# Shaping a nanobody interface against a GlxA family regulator

The target is a GlxA family transcriptional regulator with an amidase domain, from Actinomycetes, although the sequence here may cover just one domain. The site is mostly helical, with hydrophobic patches lying beside charged and polar side chains.

Target sequence: MANSVARRLVMPPHRPGGQAQFVAAPVQVEGEHVLAELMAWALGRLERPLTVADLARRANMSPRHLGRQFRSVSGQAPLQWLLAQRVRRAQELLESTGESVESVARSTGMGTATTLRRQFKRVVGVTPDTYRRSFRGAL

Starting nanobody (VHH): QVQLAESGGGLVQPGGSLRLSCSASGGILNIDRMGWYRQAPGKQRELVASIRWDKKGRTNYADSVKGRFTISRDNVEKRVYLEMNNLKPEDTAVYYCNANAFAGFYWGQGTQVTVSS

Predicted structure:
């Protein structure tokens, strides 16, 4: 099982930083393939509103089935996973650019700076401004 | 299921040293970065140090620990270390390992570091 699963996994090419990656799970090979494609599709659209219904429709799954698949691969519900990706992109922008927090919020699909600050602090444990300050001397 | 496990915390006198270690288990893949955060009683969590999982391995440190702490990694074993030297009472906190990977953000349970005379 593990050997055949490993051969079928395809790394999404769209990860920021150009790094090739594998999504490996010992669970259903077919479900992993569909889910990897959905995740890549969503990563190209982080700035847009995305609902569970949008993700489920794209994957040709019920919302309940989608939730199981996301938890199996990532340990998180679909929107929790999406939030994590948005926060990660916000980290990259805060590290490498001078964009305002409001601009970062739009680029990452958070909508407003208020929403970005709240979600970023909840997930990362520090505010966006505090996070960026940590990188000031490293640039 | 992905899990991060910290070790190396403990009680140490001011000026002492500790080395924290963090390992990822449960199949964490496609790590973007790992790092150490800390939270002292009554304070907000803060970034201590981070290291990118790319070829360059860029590091970043909080100002309060620069020159005293060193973060390093083992890419093969998916481990991160924090060498802490010249420890001060202000470094007393729970230290958390963090990993940012393709599938999400992961946190360890934390390890206590106490610096007291």
């Amino acid at each position: 099982m593990a050997n055949s699963v490993a051969r079928r996994l395809v790394m999404p090419p769209h990860r920021p930083g150009g790094q090739a990656q594998f999504v490996a799970a010992p669970v259903q090979v077919e479900g992993e393939h569909v889910l990897a494609e959905l995740m890549a599709w969503a990563l190209g659209r982080l700035e847009r509103p995305l609902t569970v219904a949008d993700l489920a429709r794209r994957a040709n799954m019920s919302p309940r089935h989608l939730g199981r698949q996301f938890r199996s691969v990532s340990g998180q519900a679909p929107l929790q996973w999406l939030l994590a990706q948005r926060v990660r992109r916000a980290q990259e922008l805060l590290e490498s650019t001078g964009e305002s927090v409001e601009s970062v919020a739009r680029s990452t699909g958070m909508g407003t700076a208020t929403t970005l600050r709240r979600q970023f602090k909840r997930v990362v444990g520090v505010t966006p401004d505090t996070y960026r300050r940590s990188f000031r001397g490293a640039l | 299921q992905v899990q991060l496990a910290e070790s190396g915390g403990g009680l140490v006198q001011p000026g002492g040293s500790l080395r924290l270690s963090c390992s990822a288990s449960g199949g964490i893949l496609n790590i973007d970065r790992m790092g150490w955060y800390r939270q002292a009683p009554g304070k907000q969590r803060e970034l201590v140090a981070s290291i990118r999982w790319d070829k360059k391995g860029r590091t970043n440190y909080a100002d309060s620990v620069k020159g005293r702490f060193t973060i390093s990694r083992d890419n093969v074993e998916k481990r991160v270390y924090l060498e802490m030297n010249n420890l001060k009472p202000e470094d007393t906190a729970v230290y958390y390992c963090n990993a940012n990977a393709f599938a999400g953000f992961y946190w360890g349970q934390g390890t206590q570091v106490t610096v007291s005379s």

Every structure and outcome below comes from a predictive calculation, and no binding has been measured. Numbering is sequential along each chain and follows no antibody scheme. Mutations are always in the binder, and each design is compared with its parent, the best design so far.

At the start, CDR3 places F102 against target M39, L43 and W81, and F105 against target A84, V87, R88, Q91 and V123. Binder R33 and R52 form salt bridges with target E95, while the framework meets the target around V123 to V126, S134 and F135.

## The CDR1 edge and the hydrophobic face of CDR3

The first design makes L29I in CDR1, and the calculation is indifferent to it. Leucine has no steady contact, and isoleucine only grazes target V73, so moving the side chain's branch probably changes little at the interface. L29 stays.

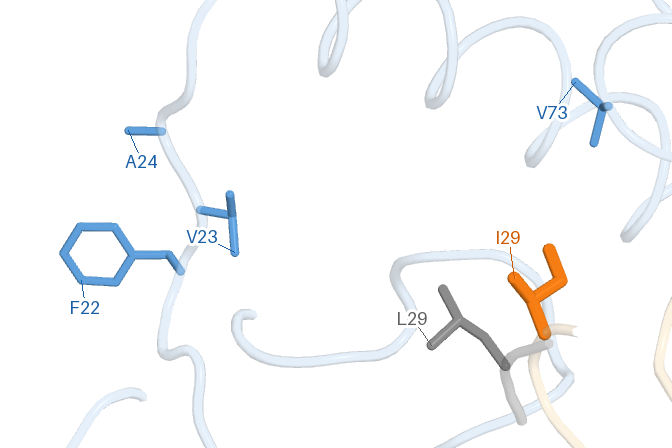
L29I near target F22, V23, A24 and V73, with the old side chain gray, the new one orange and target residues blue. Only one of the repeated predictions is pictured each time, with dashes for its possible hydrogen bonds; the discussion ignores those that don't recur across predictions.

S50T in CDR2, combined with F105P in CDR3, is disfavored by the calculation. In the parent, S50 only brushes target F135, whereas F105 covers the patch around target V87 and V123. The variant cannot be placed reliably. Proline removes the aromatic ring and constrains the backbone, making it the likelier cause, though this pair cannot establish that.

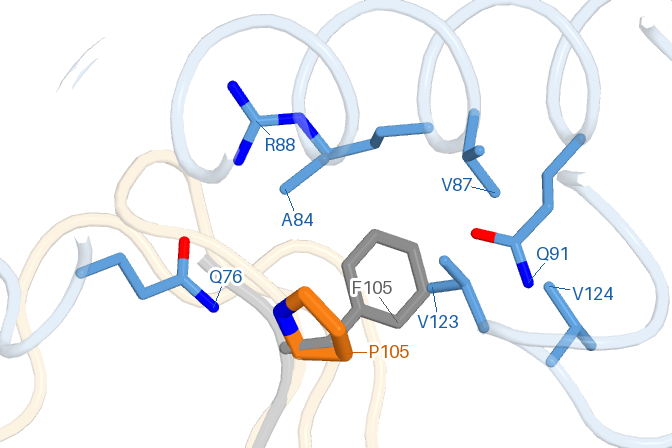
F105P laid onto the parent's pose, with target A84, V87, R88, Q91 and V123.

Next come N30F in CDR1 and A103F in CDR3, a pair the calculation favors. N30 has no steady partner, but F30 lies against target A6 and R7. A103 reaches only target S74, while F103 also meets A6, M39, V73 and W81. Both rings plausibly bury more nonpolar surface, and neither can take sole credit. Both are carried forward.

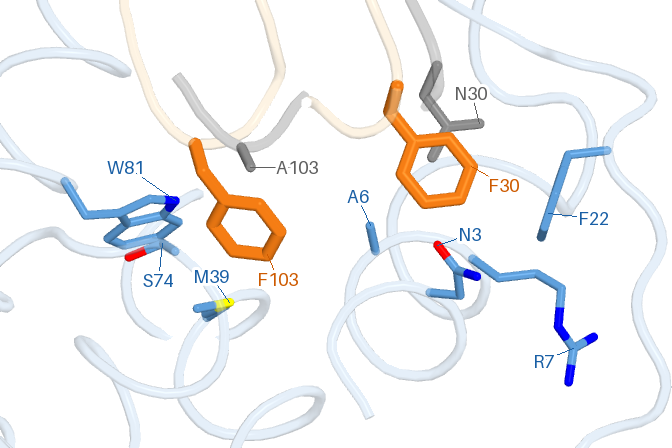
A103F and N30F with target A6, R7, M39, S74 and W81.

On this new parent, F30Y with F102V is disfavored. Y30 meets target N3 in place of A6 and R7. In CDR3, valine gives up the contacts F102 makes with target L9, V10, M39 and W81, keeping a backbone hydrogen bond to Q85. The pose shifts, and binder positions 101 and 102 lose their backbone bonds to target R88. Valine looks too short for this patch, although Y30 may contribute.

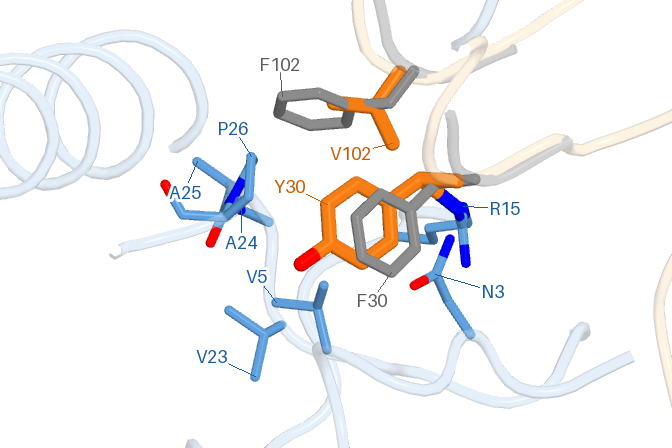
F30Y and F102V with target N3, V5, R15 and V23 to P26.

The calculation disfavors the single CDR3 mutation A101W. Alanine hydrogen bonds to target R88 through its backbone, while tryptophan loses that bond and only skims target S74 and R88. The bulky indole may disturb the loop without finding a surface to bury against. The parent is kept.

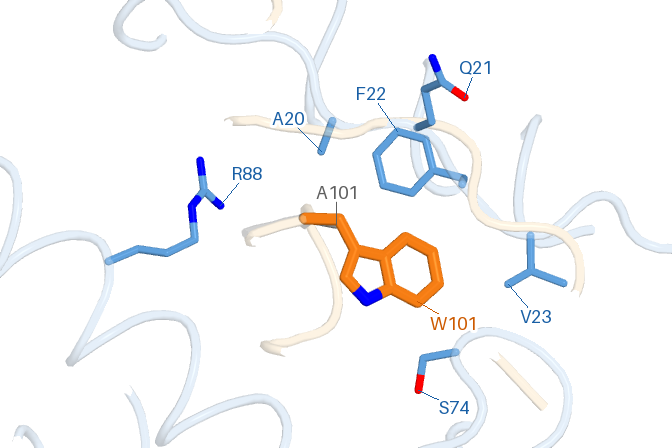
A101W with target A20 to V23, S74 and R88.

I31V in CDR1 plus F103Y in CDR3 comes out level with the parent. Neither residue at 31 holds a steady contact. Y103 keeps target M39, V73 and S74 but loses A6 and W81. The pose shifts, with binder F102 gaining target P12 while binder L29 and F30 release target N3, A6 and R7. The retained ring contacts may be what matters, but neither mutation is adopted.

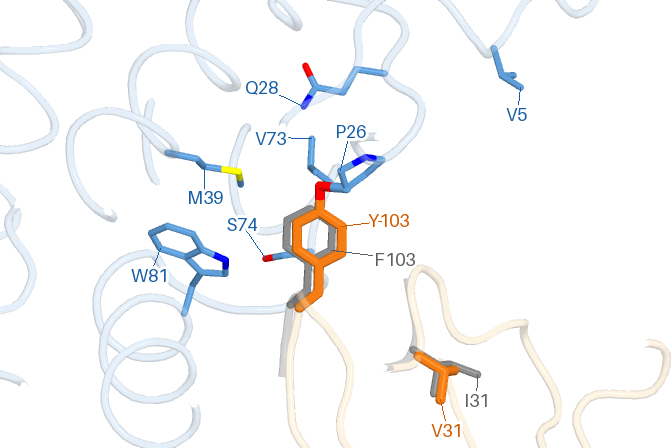
F103Y and I31V with target M39, V73, S74 and W81.

## Around target R88 and Q91

N100R, alone in CDR3, is strongly favored by the calculation. Arginine preserves asparagine's hydrogen bond to target Q91 and also lies against target R88. That brings like charges together, which might seem costly, but binder D32 now forms a salt bridge with R88. A reasonable inference is that the longer side chain adds packing while the nearby carboxylate offsets the repulsion. This design becomes the parent.

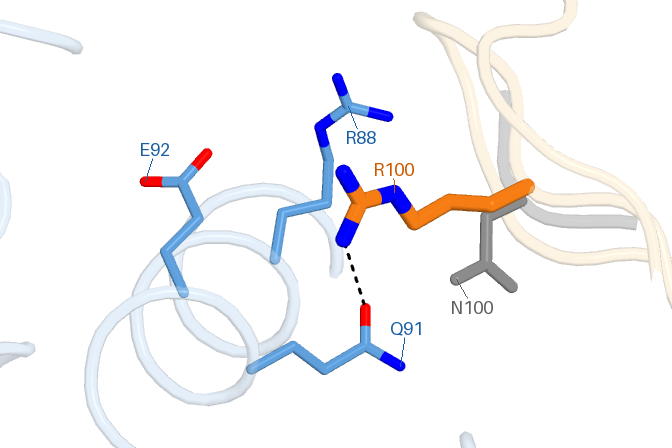
N100R with target R88, Q91 and E92.

Combining D32W in CDR1 with F105A gives a strongly disfavored design, for which no dependable binding mode emerges. Tryptophan cannot replace the salt bridge to target R88, and alanine lacks the ring that spans target A84 to V123's shared patch. Either loss could be responsible, and both mutations are dropped.

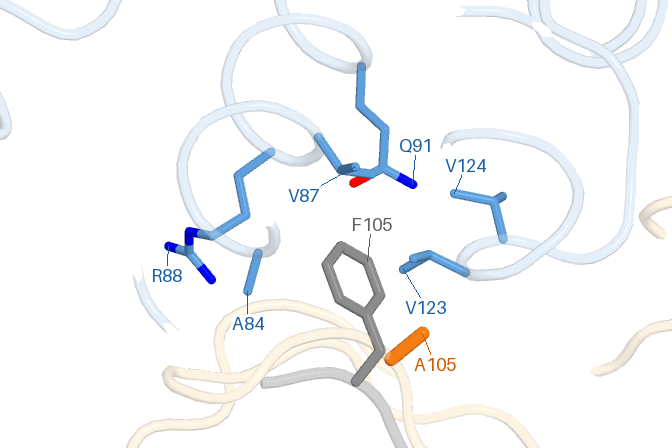
F105A laid onto the parent's pose, with target A84, V87, R88, Q91 and V123.

F30V with F105W is heavily disfavored by the calculation. V30 keeps target A6 and V10 but loses R7. W105 retains the phenylalanine's partners and adds a hydrogen bond to target Q91, and binder F102 gains target L43. However, framework W107 loses its hold on target V123 and V124, and binder L29 leaves target N3. The larger ring may fit at its neighbor's expense, though the pair does not isolate it.

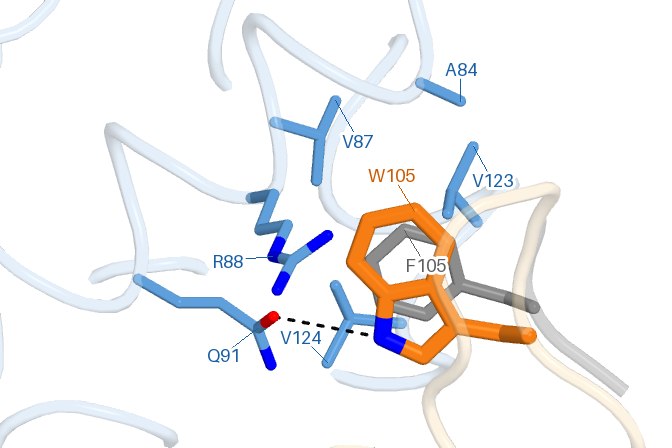
F105W with target A84, V87, R88, Q91, V123 and V124.

## CDR2 and the target's C-terminal helix

S50Y is neither favored nor disfavored. Where serine just reaches target F135, tyrosine rests against it and hydrogen bonds to target E95. Framework Y37 also gains target V124, but framework N60 loses its bond to the backbone of target S134. The gains and the loss may cancel, and the parent keeps S50.

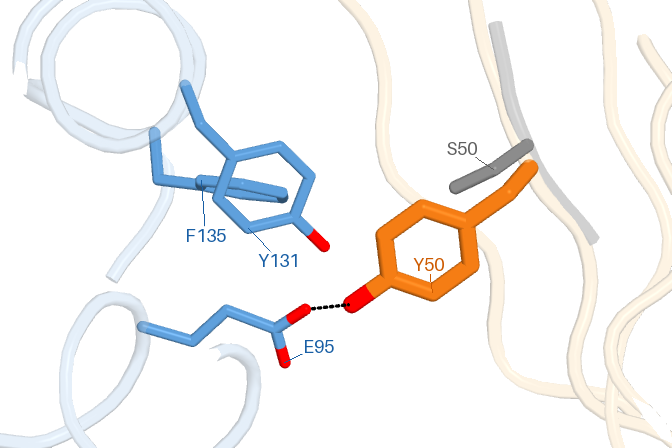
S50Y with target E95, Y131 and F135.

## Polar and aromatic contacts across CDR1 and CDR3

With R100Q and F103Q together, the design is strongly disfavored. Q100 still hydrogen bonds to target Q91 but no longer lies along R88. Q103 keeps only target S74, losing A6, M39, V73 and a backbone bond to Q76. Binder F102 picks up target V73 but loses its backbone bond to Q85. Glutamine seems to supply too little packing at both positions, though their shares cannot be separated.

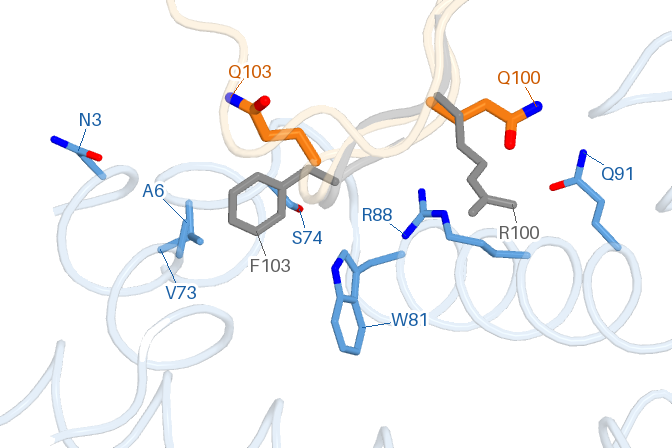
F103Q and R100Q with target A6, V73, S74, R88 and Q91.

F30T paired with F105D is also sharply disfavored, and its placement on the target is uncertain. Threonine removes the ring that meets target A6, R7 and V10. Aspartate puts a charge where phenylalanine covers target A84, V87 and V123. Target R88 is close by, but burying a carboxylate on this largely nonpolar patch probably costs more than any attraction returns.

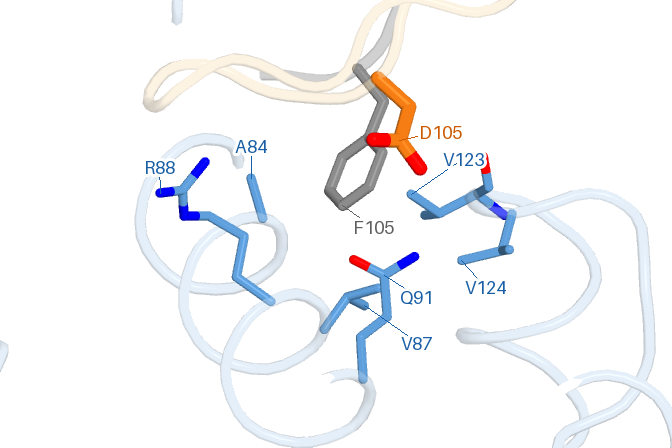
F105D laid onto the parent's pose, with target A84, V87, R88 and V123.

Within CDR1, L29F plus D32W is strongly disfavored by the calculation. The parent's L29 touches target A2 and N3, and its D32 pairs with target R88. The variant gives no trustworthy complex to inspect. D32W has now fared this way alongside different mutations, which casts suspicion on it without clearing L29F.

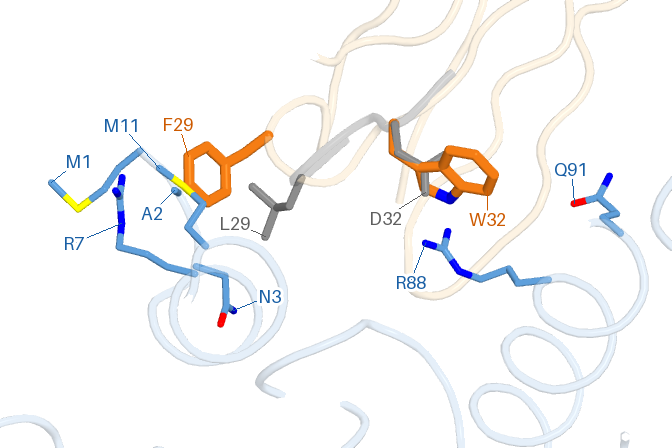
L29F and D32W laid onto the parent's pose, with target A2, N3, R88 and Q91.

F30L with S50T leaves the calculation without a preference, so the parent stands. L30 keeps target A6 and V10 while losing R7, and T50 grazes target F135 just as serine does. Tolerance of S50T here points toward proline as the problem in the earlier S50T and F105P design. Likewise, L30 has the same partners as V30, suggesting that F105W is the costly half of that pair.

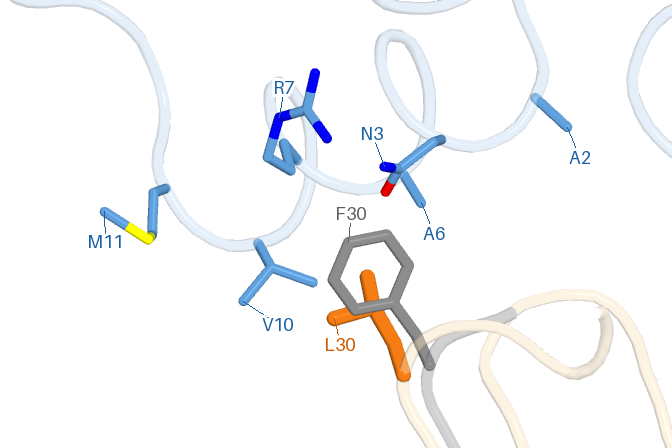
F30L with target A2, N3, A6, R7, V10 and M11.

D32Y on its own is strongly disfavored. Tyrosine replaces the carboxylate that pairs with target R88, and no reliable pose remains. This isolates position 32 and agrees with both D32W designs. Lost charge pairing is a plausible reason, especially with binder R100 beside target R88. Every replacement tried is a large aromatic, however, so crowding could matter too.

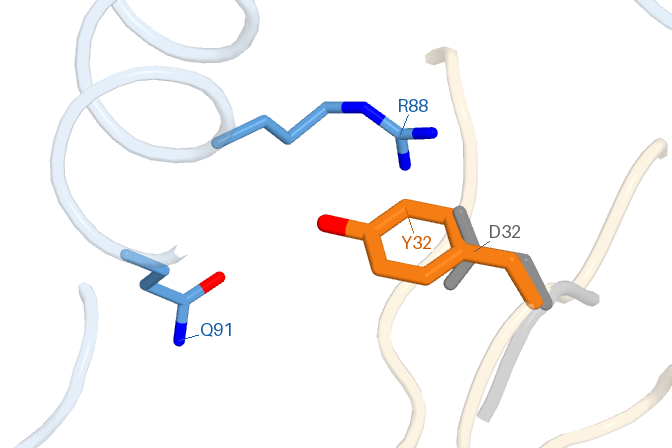
D32Y laid onto the parent's pose, with target R88 and Q91.

A101S and F103Y, both in CDR3, are together favored by the calculation. Serine keeps the backbone bond to target R88. Tyrosine holds target M39, V73 and S74, giving up A6 and the backbone bond to Q76. Binder F102 gains target L43 and W81, while CDR1 loses target N3, R7 and V10. Better seating of F102 may explain the gain. F103Y appears earlier in a neutral design, but with another partner and parent, so serine cannot simply take the credit. Both are carried forward.

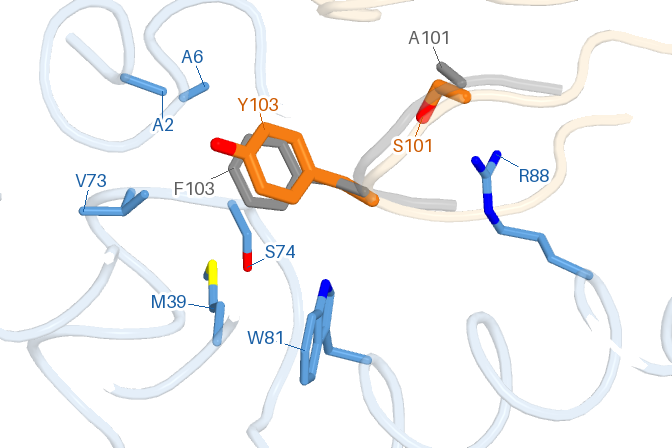
F103Y and A101S with target M39, V73, S74, W81 and R88.

Against that parent, F30N with F102L is disfavored. F30 now rests on target R8, whereas asparagine finds no steady partner. L102 preserves the backbone bond to target Q85 but loses L9, M39, L43 and W81. As with valine, an aliphatic side chain appears unable to replace the ring, although both designs also change position 30. The parent is retained.

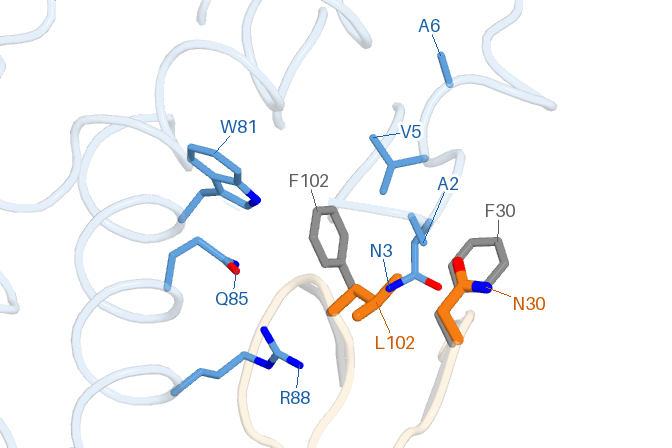
F102L and F30N with target A6, W81, Q85 and R88.

## The whole interface

The best design overall is the one produced by A101S and F103Y. Relative to the start it carries N30F, N100R, A101S and A103Y. The calculation strongly favors it over the starting nanobody and predicts its interface with confidence.

Final sequence: QVQLAESGGGLVQPGGSLRLSCSASGGILFIDRMGWYRQAPGKQRELVASIRWDKKGRTNYADSVKGRFTISRDNVEKRVYLEMNNLKPEDTAVYYCNARSFYGFYWGQGTQVTVSS

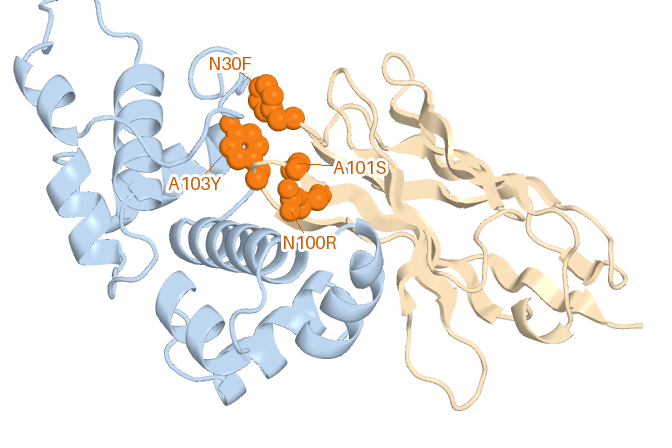
The whole final complex, with the target pale blue, the binder pale orange and side chains that differ from the start as orange spheres.

The predictions favor an aromatic CDR3 face. That means phenylalanine at 102 for target L9, M39, L43 and W81, phenylalanine or tyrosine at 103 for target M39, V73 and S74, and phenylalanine at 105 for the patch around target V87 and V123. Around target R88 and Q91, they favor aspartate at binder 32, arginine at 100 and a small residue at 101 that preserves the backbone hydrogen bond.

The salt bridges from binder R33 and R52 to target E95 persist, as do framework contacts from N60 and W107, but none of these residues is mutated directly. Binder positions 29, 31 and 50 seem tolerant of conservative changes, and 30 accepts leucine in place of phenylalanine.

The clearest things to avoid are bulky aromatics at 32 and 101. On the weaker evidence of paired mutations, the predictions also argue against aliphatic residues at 102, glutamines at 100 and 103, and proline, alanine, aspartate or tryptophan at 105. They favor added contact that leaves the CDR3 rings seated and the charge pairing with target R88 intact.